Mutational analysis of a minibinder designed against a Sphingomonadales cytidine deaminase

The target is a cytidine deaminase from Sphingomonadales, a type of enzyme that converts cytidine to uridine. The site comprises its N-terminal segment and first helix, with neighboring strands and loops.

Target sequence: MREVAGRVLLDAAREAAVHAHAPYSRFGVGAAVLLTDGQIVTGTNLENASYGLSLCAETVALATANAQGHFREIVAIGVIGGALGKDGSLGGSALVTPCGRCRQIINEAVQLGGRDIDIYCGSADGDDFAHFRASELLPHAFGPADLGIR

Starting binder, 69 residues with two helices joined by a loop: QSERERAERELRKEILRFAAYVEVYEDEKEEAEAAGEEDSGMSKERFLRVSAGFERRIRRMEREVEALQ

In silico complex, binder last:
């Protein structure tokens, strides 16, 4: 388990989460991705009144990295979430893991970057975190290779 | 809560980011060596270049902190 990288990414994700747009669930999520050039790019959940249009924090972070030309450069992801206070602060002890849709999007980055991705999952209130590899969370995934894309 | 305290927090963040980057590089290198593979995404050349960038930014930030009251 990469203790320093996990702590750094979760702290960045927690800082980002104060800007979460989550008025419908009142559950804020922040995500931070580490790139091969050492940059950290963040995202938050972006909920929508039409719930099916809501975007997860991990998706926003990956989309932002892609907009900067770095979708093939993802090394690790931190995700943290909790009940959203009025000042944007998060509360709660639950560890947040990526949802299935985000696991599929992370797999896209794994295959195109040629590198498994470390995923750190923390809680708003605790110092503990869980560590996974993307391939552990979505084994035998469908992806670009199945369609002949590298 | 002064300008200096804010600058010191940003400096500490950058030092920790550098440490995290080194940790990831070393772990990937060890994993690639154990598997008998070469790692193209975190090459030694890129690592040294990125590390030099961190070092330059950290030295600049240290000077900024020192210049503040």
């Amino acid at each position: 388990m990469r203790e320093v990288a996990g702590r750094v990414l979760l702290d960045a994700a927690r800082e980002a989460a104060v800007h979460a747009h989550a008025p419908y669930s009142r559950f804020g999520v922040g995500a931070a991705v580490l790139l091969t050039d050492g940059q950290i790019v963040t995202g938050t959940n972006l909920e929508n009144a039409s719930y099916g249009l809501s975007l997860c924090a991990e998706t926003v972070a990956l989309a932002t990295a892609n907009a900067q030309g770095h979708f093939r450069e993802i090394v690790a992801i931190g995700v943290i979430g909790g009940a959203l206070g009025k000042d944007g602060s998060l509360g709660g002890s639950a560890l947040v893991t990526p949802c299935g849709r985000c696991r599929q999007i992370i797999n896209e980055a794994v295959q195109l970057g040629g590198r498994d991705i470390d995923i750190y999952c923390g809680s708003a209130d605790g110092d503990d975190f869980a560590h996974f590899r993307a391939s552990e969370l979505l084994p035998h995934a469908f992806g670009p290779a199945d369609l002949g894309i590298r | 809560q002064s300008e200096r305290e804010r600058a010191e927090r940003e400096l500490r963040k950058e030092i920790l980011r550098f440490a995290a980057y080194v940790e990831v590089y070393e772990d990937e290198k060890e994993e690639a060596e154990a598997a008998g593979e070469e790692d193209s995404g975190m090459s030694k050349e890129r690592f040294l270049r990125v590390s030099a960038g961190f070092e330059r930014r950290i030295r600049r930030m240290e000077r900024e902190v020192e210049a503040l009251q």

All structures and outcomes here reflect a computational view of the interface, and none is a laboratory measurement. Each candidate is made from, and compared with, the baseline, meaning the best design so far.

The first candidate carries R46M in binder helix 2, where Arg46 packs against and hydrogen-bonds to target Thr36 and forms a salt bridge with target Glu73. Predicted affinity is essentially unchanged, and the baseline stays. Met46 keeps only the packing, while binder Glu28 gains a salt bridge to target Arg2, so the polar contacts of Arg46 appear dispensable or compensated.

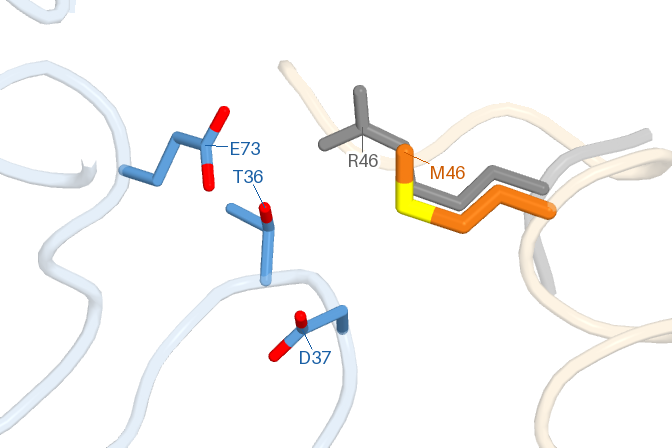
R46M, with the old side chain in gray, the new one in orange, and target Thr36, Asp37 and Glu73 in blue. Only one of the repeated predictions is pictured each time, with dashes for its possible hydrogen bonds; the text counts only contacts that most of the models share.

R17P/E23I alters binder helix 1. Arg17 rests on target Ile40, while Glu23 lies against target Arg2 and Val4 and hydrogen-bonds to the backbone of Val4 and Ala5. The calculation rates the pair about level with the baseline, and it is not kept. The binder adopts another pose, with Pro17 on target Gly38 and Ile23 against target Arg2 and Val75, so the tie says little about either mutation in the original arrangement.

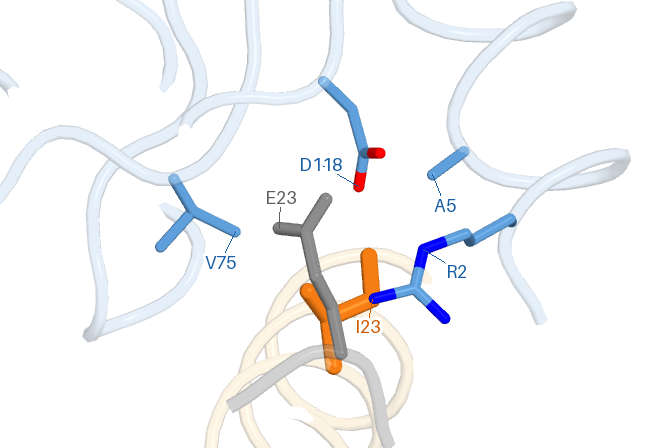
E23I near target Arg2, Ala5, Val75 and Asp118, with the old binder laid onto the new pose.

E28H replaces a helix 1 glutamate that only grazes target Arg2, Val75 and Arg115. Predicted affinity rises, and this becomes the baseline. His28 hydrogen-bonds to target Arg133 and the backbone of target Asp116, which probably explains the gain. Binder Asp27 also acquires a salt bridge to Arg133, although it now lies near the like charge of target Asp118.

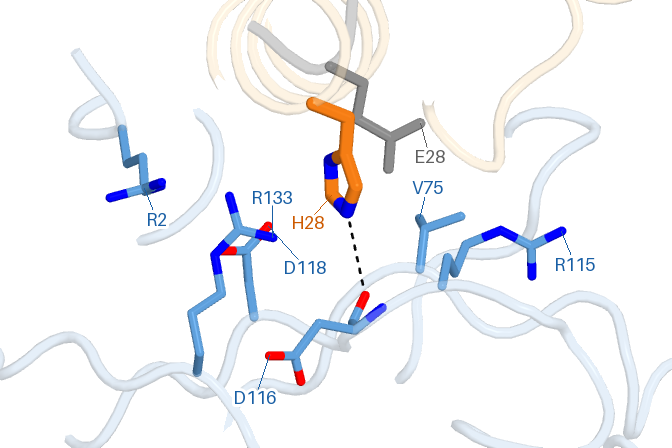
E28H among target Arg2, Val75, Arg115, Asp116, Asp118 and Arg133.

E23Y/E31W exchanges two helix 1 glutamates for aromatics. Glu23 hydrogen-bonds to the backbone of target Glu3, Val4 and Ala5, and Glu31 pairs with target Arg133. The candidate is strongly disfavored by the calculation and is dropped. No reliable pose emerges; lost carboxylates or added bulk at either position could be responsible.

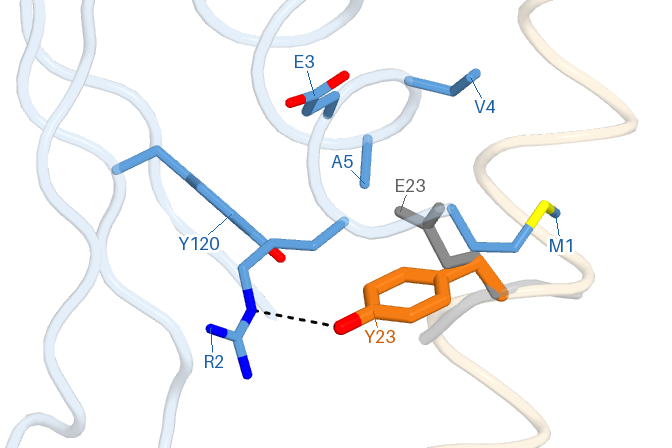
E23Y beside target Met1 through Ala5 and Tyr120.

In L16F/A20I, two binder residues facing the target's first helix grow larger. Leu16 brushes target Val4 and Val8, and Ala20 sits against Val4, Ala5 and Val8. Predicted affinity falls sharply, leaving the baseline in place. The binder cannot be placed with confidence. Isoleucine may crowd the close approach at position 20, but its effect cannot be separated from that of Phe16.

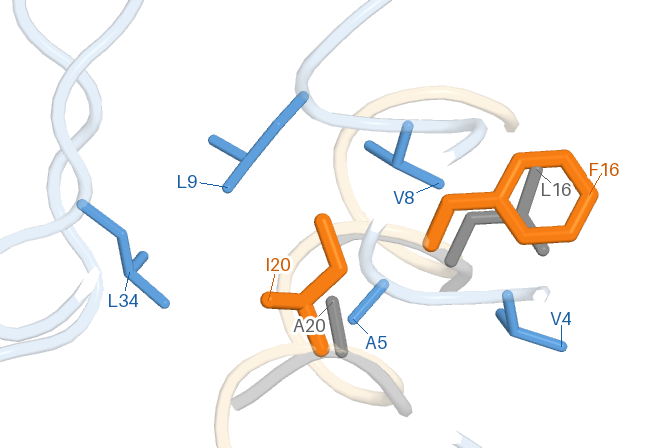
A20I and L16F with target Val4, Ala5, Val8, Leu9 and Leu34.

R17T/D27G changes binder Arg17, which contacts target Ile40, and Asp27, which forms salt bridges with target Arg2 and Arg133 but sits near Asp118. The modelled interface improves, and both mutations join the baseline. Thr17 makes only glancing contacts, the Gly27 backbone hydrogen-bonds to Arg2, and binder His28 now leans on target Arg115. Relief of charge repulsion may outweigh the lost salt bridges, although neither mutation is tested alone.

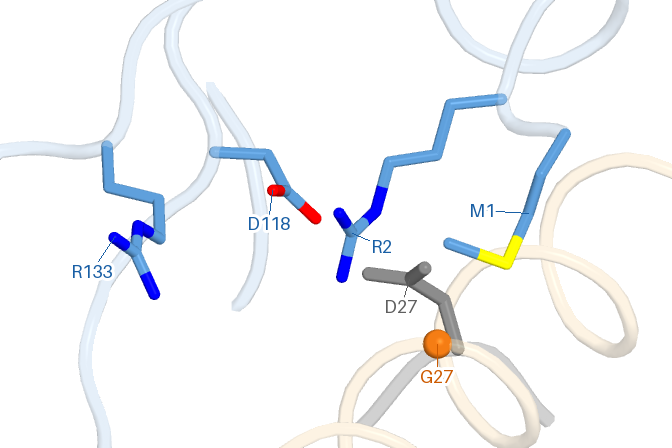
D27G with target Met1, Arg2, Asp118 and Arg133.

V50A shortens a helix 2 side chain that lies against target Asp37. Predicted affinity holds steady, and Val50 is retained. Alanine still reaches Asp37, as binder Tyr21 now does, suggesting that this contact needs little bulk.

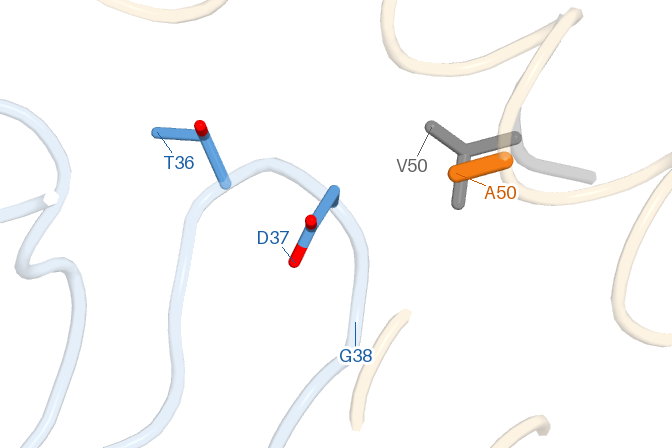
V50A opposite target Thr36, Asp37 and Gly38.

L16D/E23D places aspartate at binder Leu16, in marginal contact with target Val4 and Val8, and at Glu23, which hydrogen-bonds to the target backbone from Arg2 to Ala5. The calculation shows no clear preference, so the baseline stands. Asp16 touches Val8, and Asp23 keeps the bonds to Glu3, Val4 and Ala5, while binder Ala20 and His28 lose their packing against target Val4 and Arg115, respectively. A shorter carboxylate can apparently still satisfy the free backbone NH groups where the target helix begins.

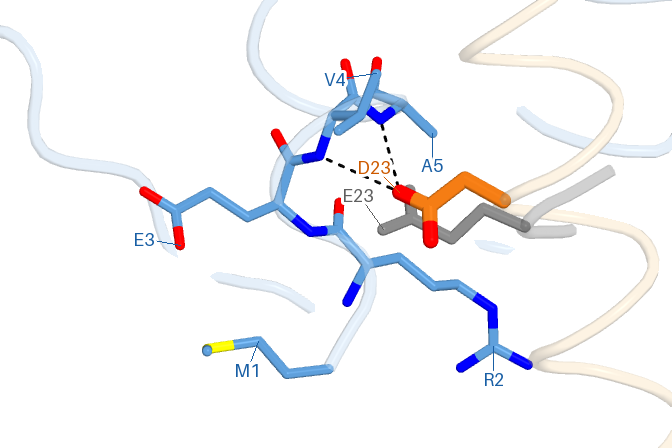
E23D alongside target Met1 through Ala5.

F54H alters the helix 2 phenylalanine that covers target Gly38. This candidate is predicted to bind much worse and is discarded. His54 scarcely reaches target Asp37 and Gly38, and binder His28 loses its packing against target Arg115. Glycine leaves the backbone exposed, a flat surface that likely suits a phenyl ring better than a smaller, more polar imidazole.

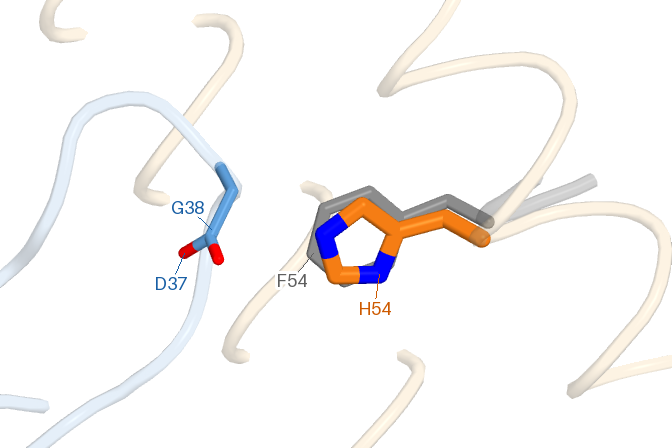
F54H with target Asp37 and Gly38.

E23M/M42Q replaces the binder glutamate bonded to the target's N-terminal backbone, along with loop residue Met42, which touches target Val75. The modelled interface deteriorates markedly, and neither mutation is kept. In a changed pose, Met23 contacts target Arg2, Val75 and Asp118, while Gln42 has no consistent partner. Losing the backbone hydrogen bonds is a plausible cause, though the loop mutation may contribute.

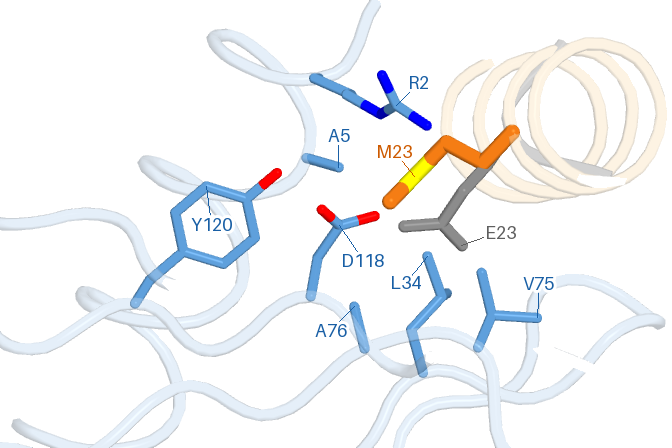
E23M near target Arg2, Val75 and Asp118, with the old binder superimposed on the new pose.

L16K/E23Y puts lysine at the binder's light contact with target Val4 and Val8, and tyrosine in place of the backbone-bonding Glu23. Predicted affinity falls steeply, and the baseline is unchanged. No dependable pose is found. Both candidates containing Tyr23 behave this way, which casts suspicion on the tyrosine without isolating it.

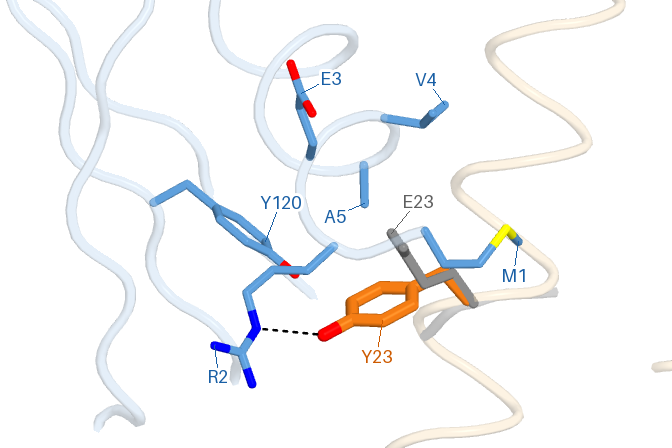
E23Y with target Met1, Arg2, Glu3, Val4, Ala5 and Tyr120.

Y21F/E23H removes the hydroxyl of binder Tyr21, which hydrogen-bonds to the target Thr36 backbone and lies over Thr36 and Gly38, and swaps the carboxylate at the target's N-terminus for an imidazole. The calculation heavily disfavors the pair, which is set aside. Its placement is too uncertain to yield contacts, but disrupted hydrogen bonding at either position could account for the result.

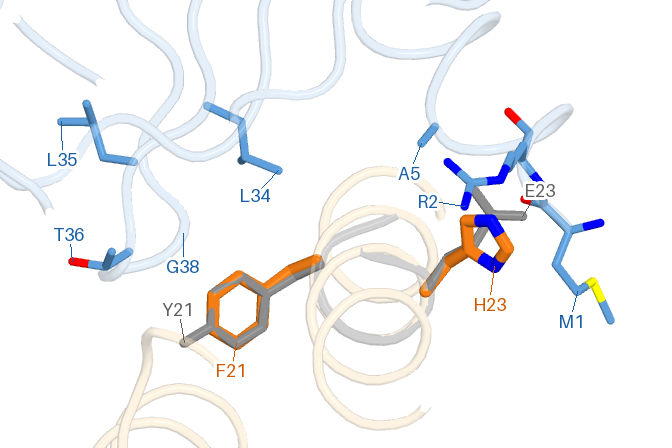
E23H and Y21F with target Arg2, Ala5, Leu34, Thr36 and Gly38.

E23K, on its own, reverses the charge of the binder residue bonded to the backbone of target Arg2 through Ala5. It is predicted to bind far worse and is not adopted. Lys23 retains only packing against target Val4, a contact that binder Ala20 loses. Lysine cannot accept hydrogen bonds from backbone NH groups, and its charge is probably unwelcome beside Arg2 and the positive end of the helix dipole.

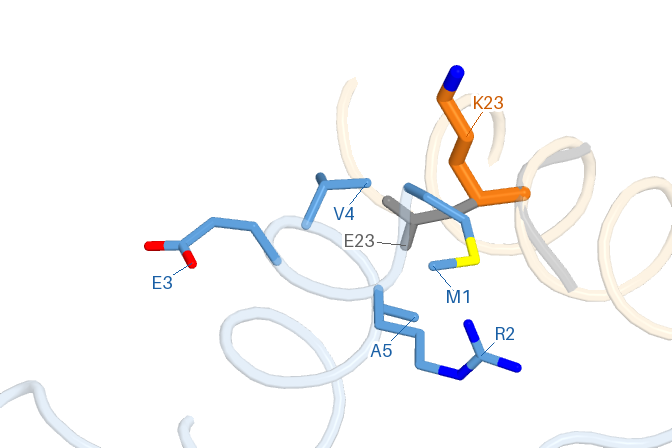
E23K facing target Met1 through Ala5.

E23P substitutes proline for the same backbone-bonding glutamate. Predicted affinity falls greatly, so Glu23 remains. The calculation settles on no convincing pose. Proline lacks a side-chain acceptor and may also distort binder helix 1.

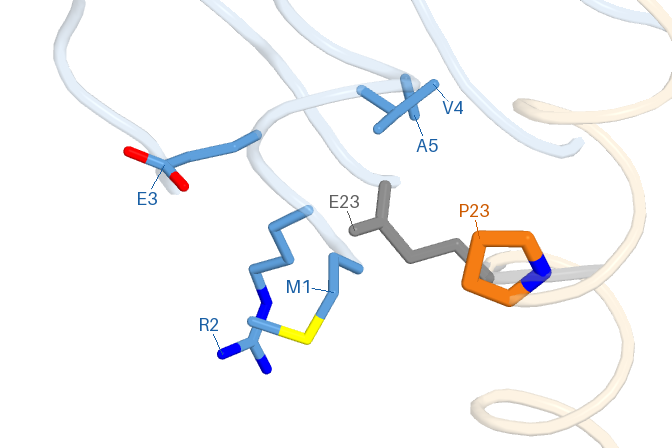
E23P next to target Met1 through Ala5.

V24T/L48E changes helix 1 Val24, nestled against target Leu34 and Val75, and helix 2 Leu48, which has no persistent target contact. The pair is favored by the calculation and becomes the baseline. Thr24, similar in shape to valine, keeps the same partners, and Glu48 likewise has no regular partner. The contacts do not explain the gain or show which mutation supplies it.

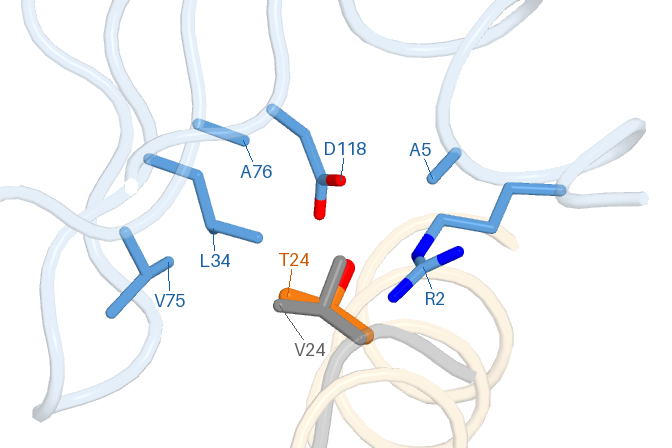
V24T among target Arg2, Ala5, Leu34, Val75, Ala76 and Asp118.

T24I/H28E enlarges the binder residue on target Leu34 and Val75 and reverts His28, which hydrogen-bonds to the target Asp116 backbone. The modelled interface deteriorates, and the baseline is retained. Ile24 contacts target Ala5 and Val75, while Glu28 only skims target Arg2. Backbone hydrogen bonds from binder Gly27 to Arg2 and from binder Gly41 to target Arg115 disappear, as does the close approach of binder Glu31 to target Asp118. The decline fits the earlier benefit of His28, though the larger Ile24 may share responsibility.

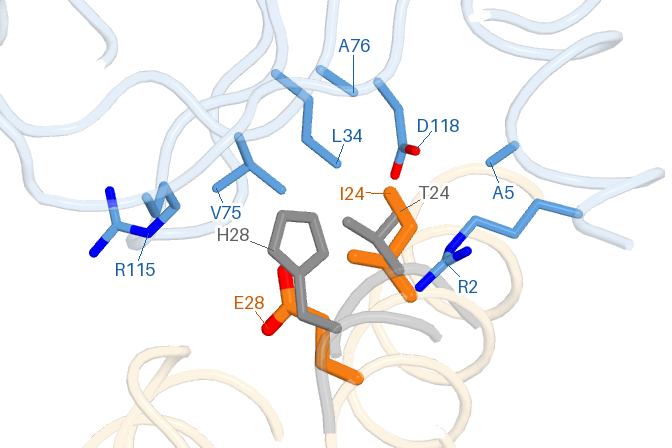
T24I and H28E with target Arg2, Ala5, Leu34, Val75, Arg115 and Asp118.

The best design overall carries R17T/V24T/D27G/E28H/L48E. It is predicted to bind far better than the starting binder, and its interface is modelled with confidence.

Final sequence: QSERERAERELRKEILTFAAYVETYEGHKEEAEAAGEEDSGMSKERFERVSAGFERRIRRMEREVEALQ

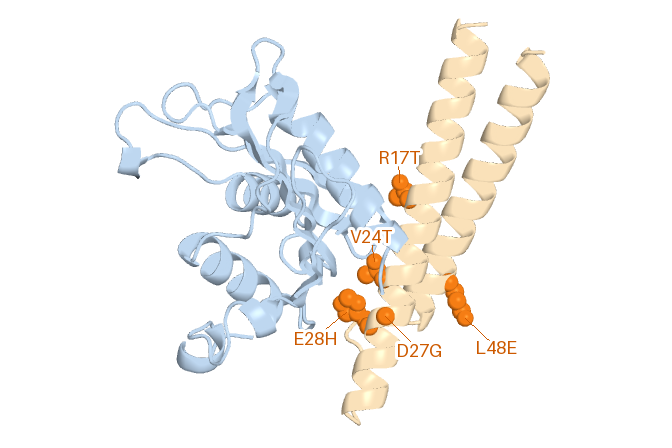
The final complex, with the target in pale blue, the binder in pale orange, and side chains that differ from the start as orange spheres.

Against this target, the predictions most clearly favor a carboxylate at binder position 23 to cap the backbone of target Glu3, Val4 and Ala5. Glutamate serves, and aspartate appears tolerated. Every other replacement belongs to a strongly disfavored candidate, except isoleucine, which ties in a different pose alongside R17P. The predictions also prefer histidine to glutamate at position 28, by the target Asp116 backbone, and phenylalanine to histidine at position 54, over target Gly38.

Paired mutations suggest, less firmly, keeping compact residues along binder helix 1: Ala20 against the target's first helix, Thr24 against target Leu34 and Val75, and Gly27 beside target Arg2. The favored design also retains Tyr21 on target Thr36, the Gly41 backbone bond to target Arg115, Met42 on Val75, and salt bridges from Lys13 to target Glu15 and from Glu31 to target Arg2 and Arg133. Binder positions 46 and 50 tolerate methionine and alanine, respectively. The calculations argue against lysine or proline at 23, histidine at 54 and, more tentatively, aromatics at 23 or added bulk at 20 and 24.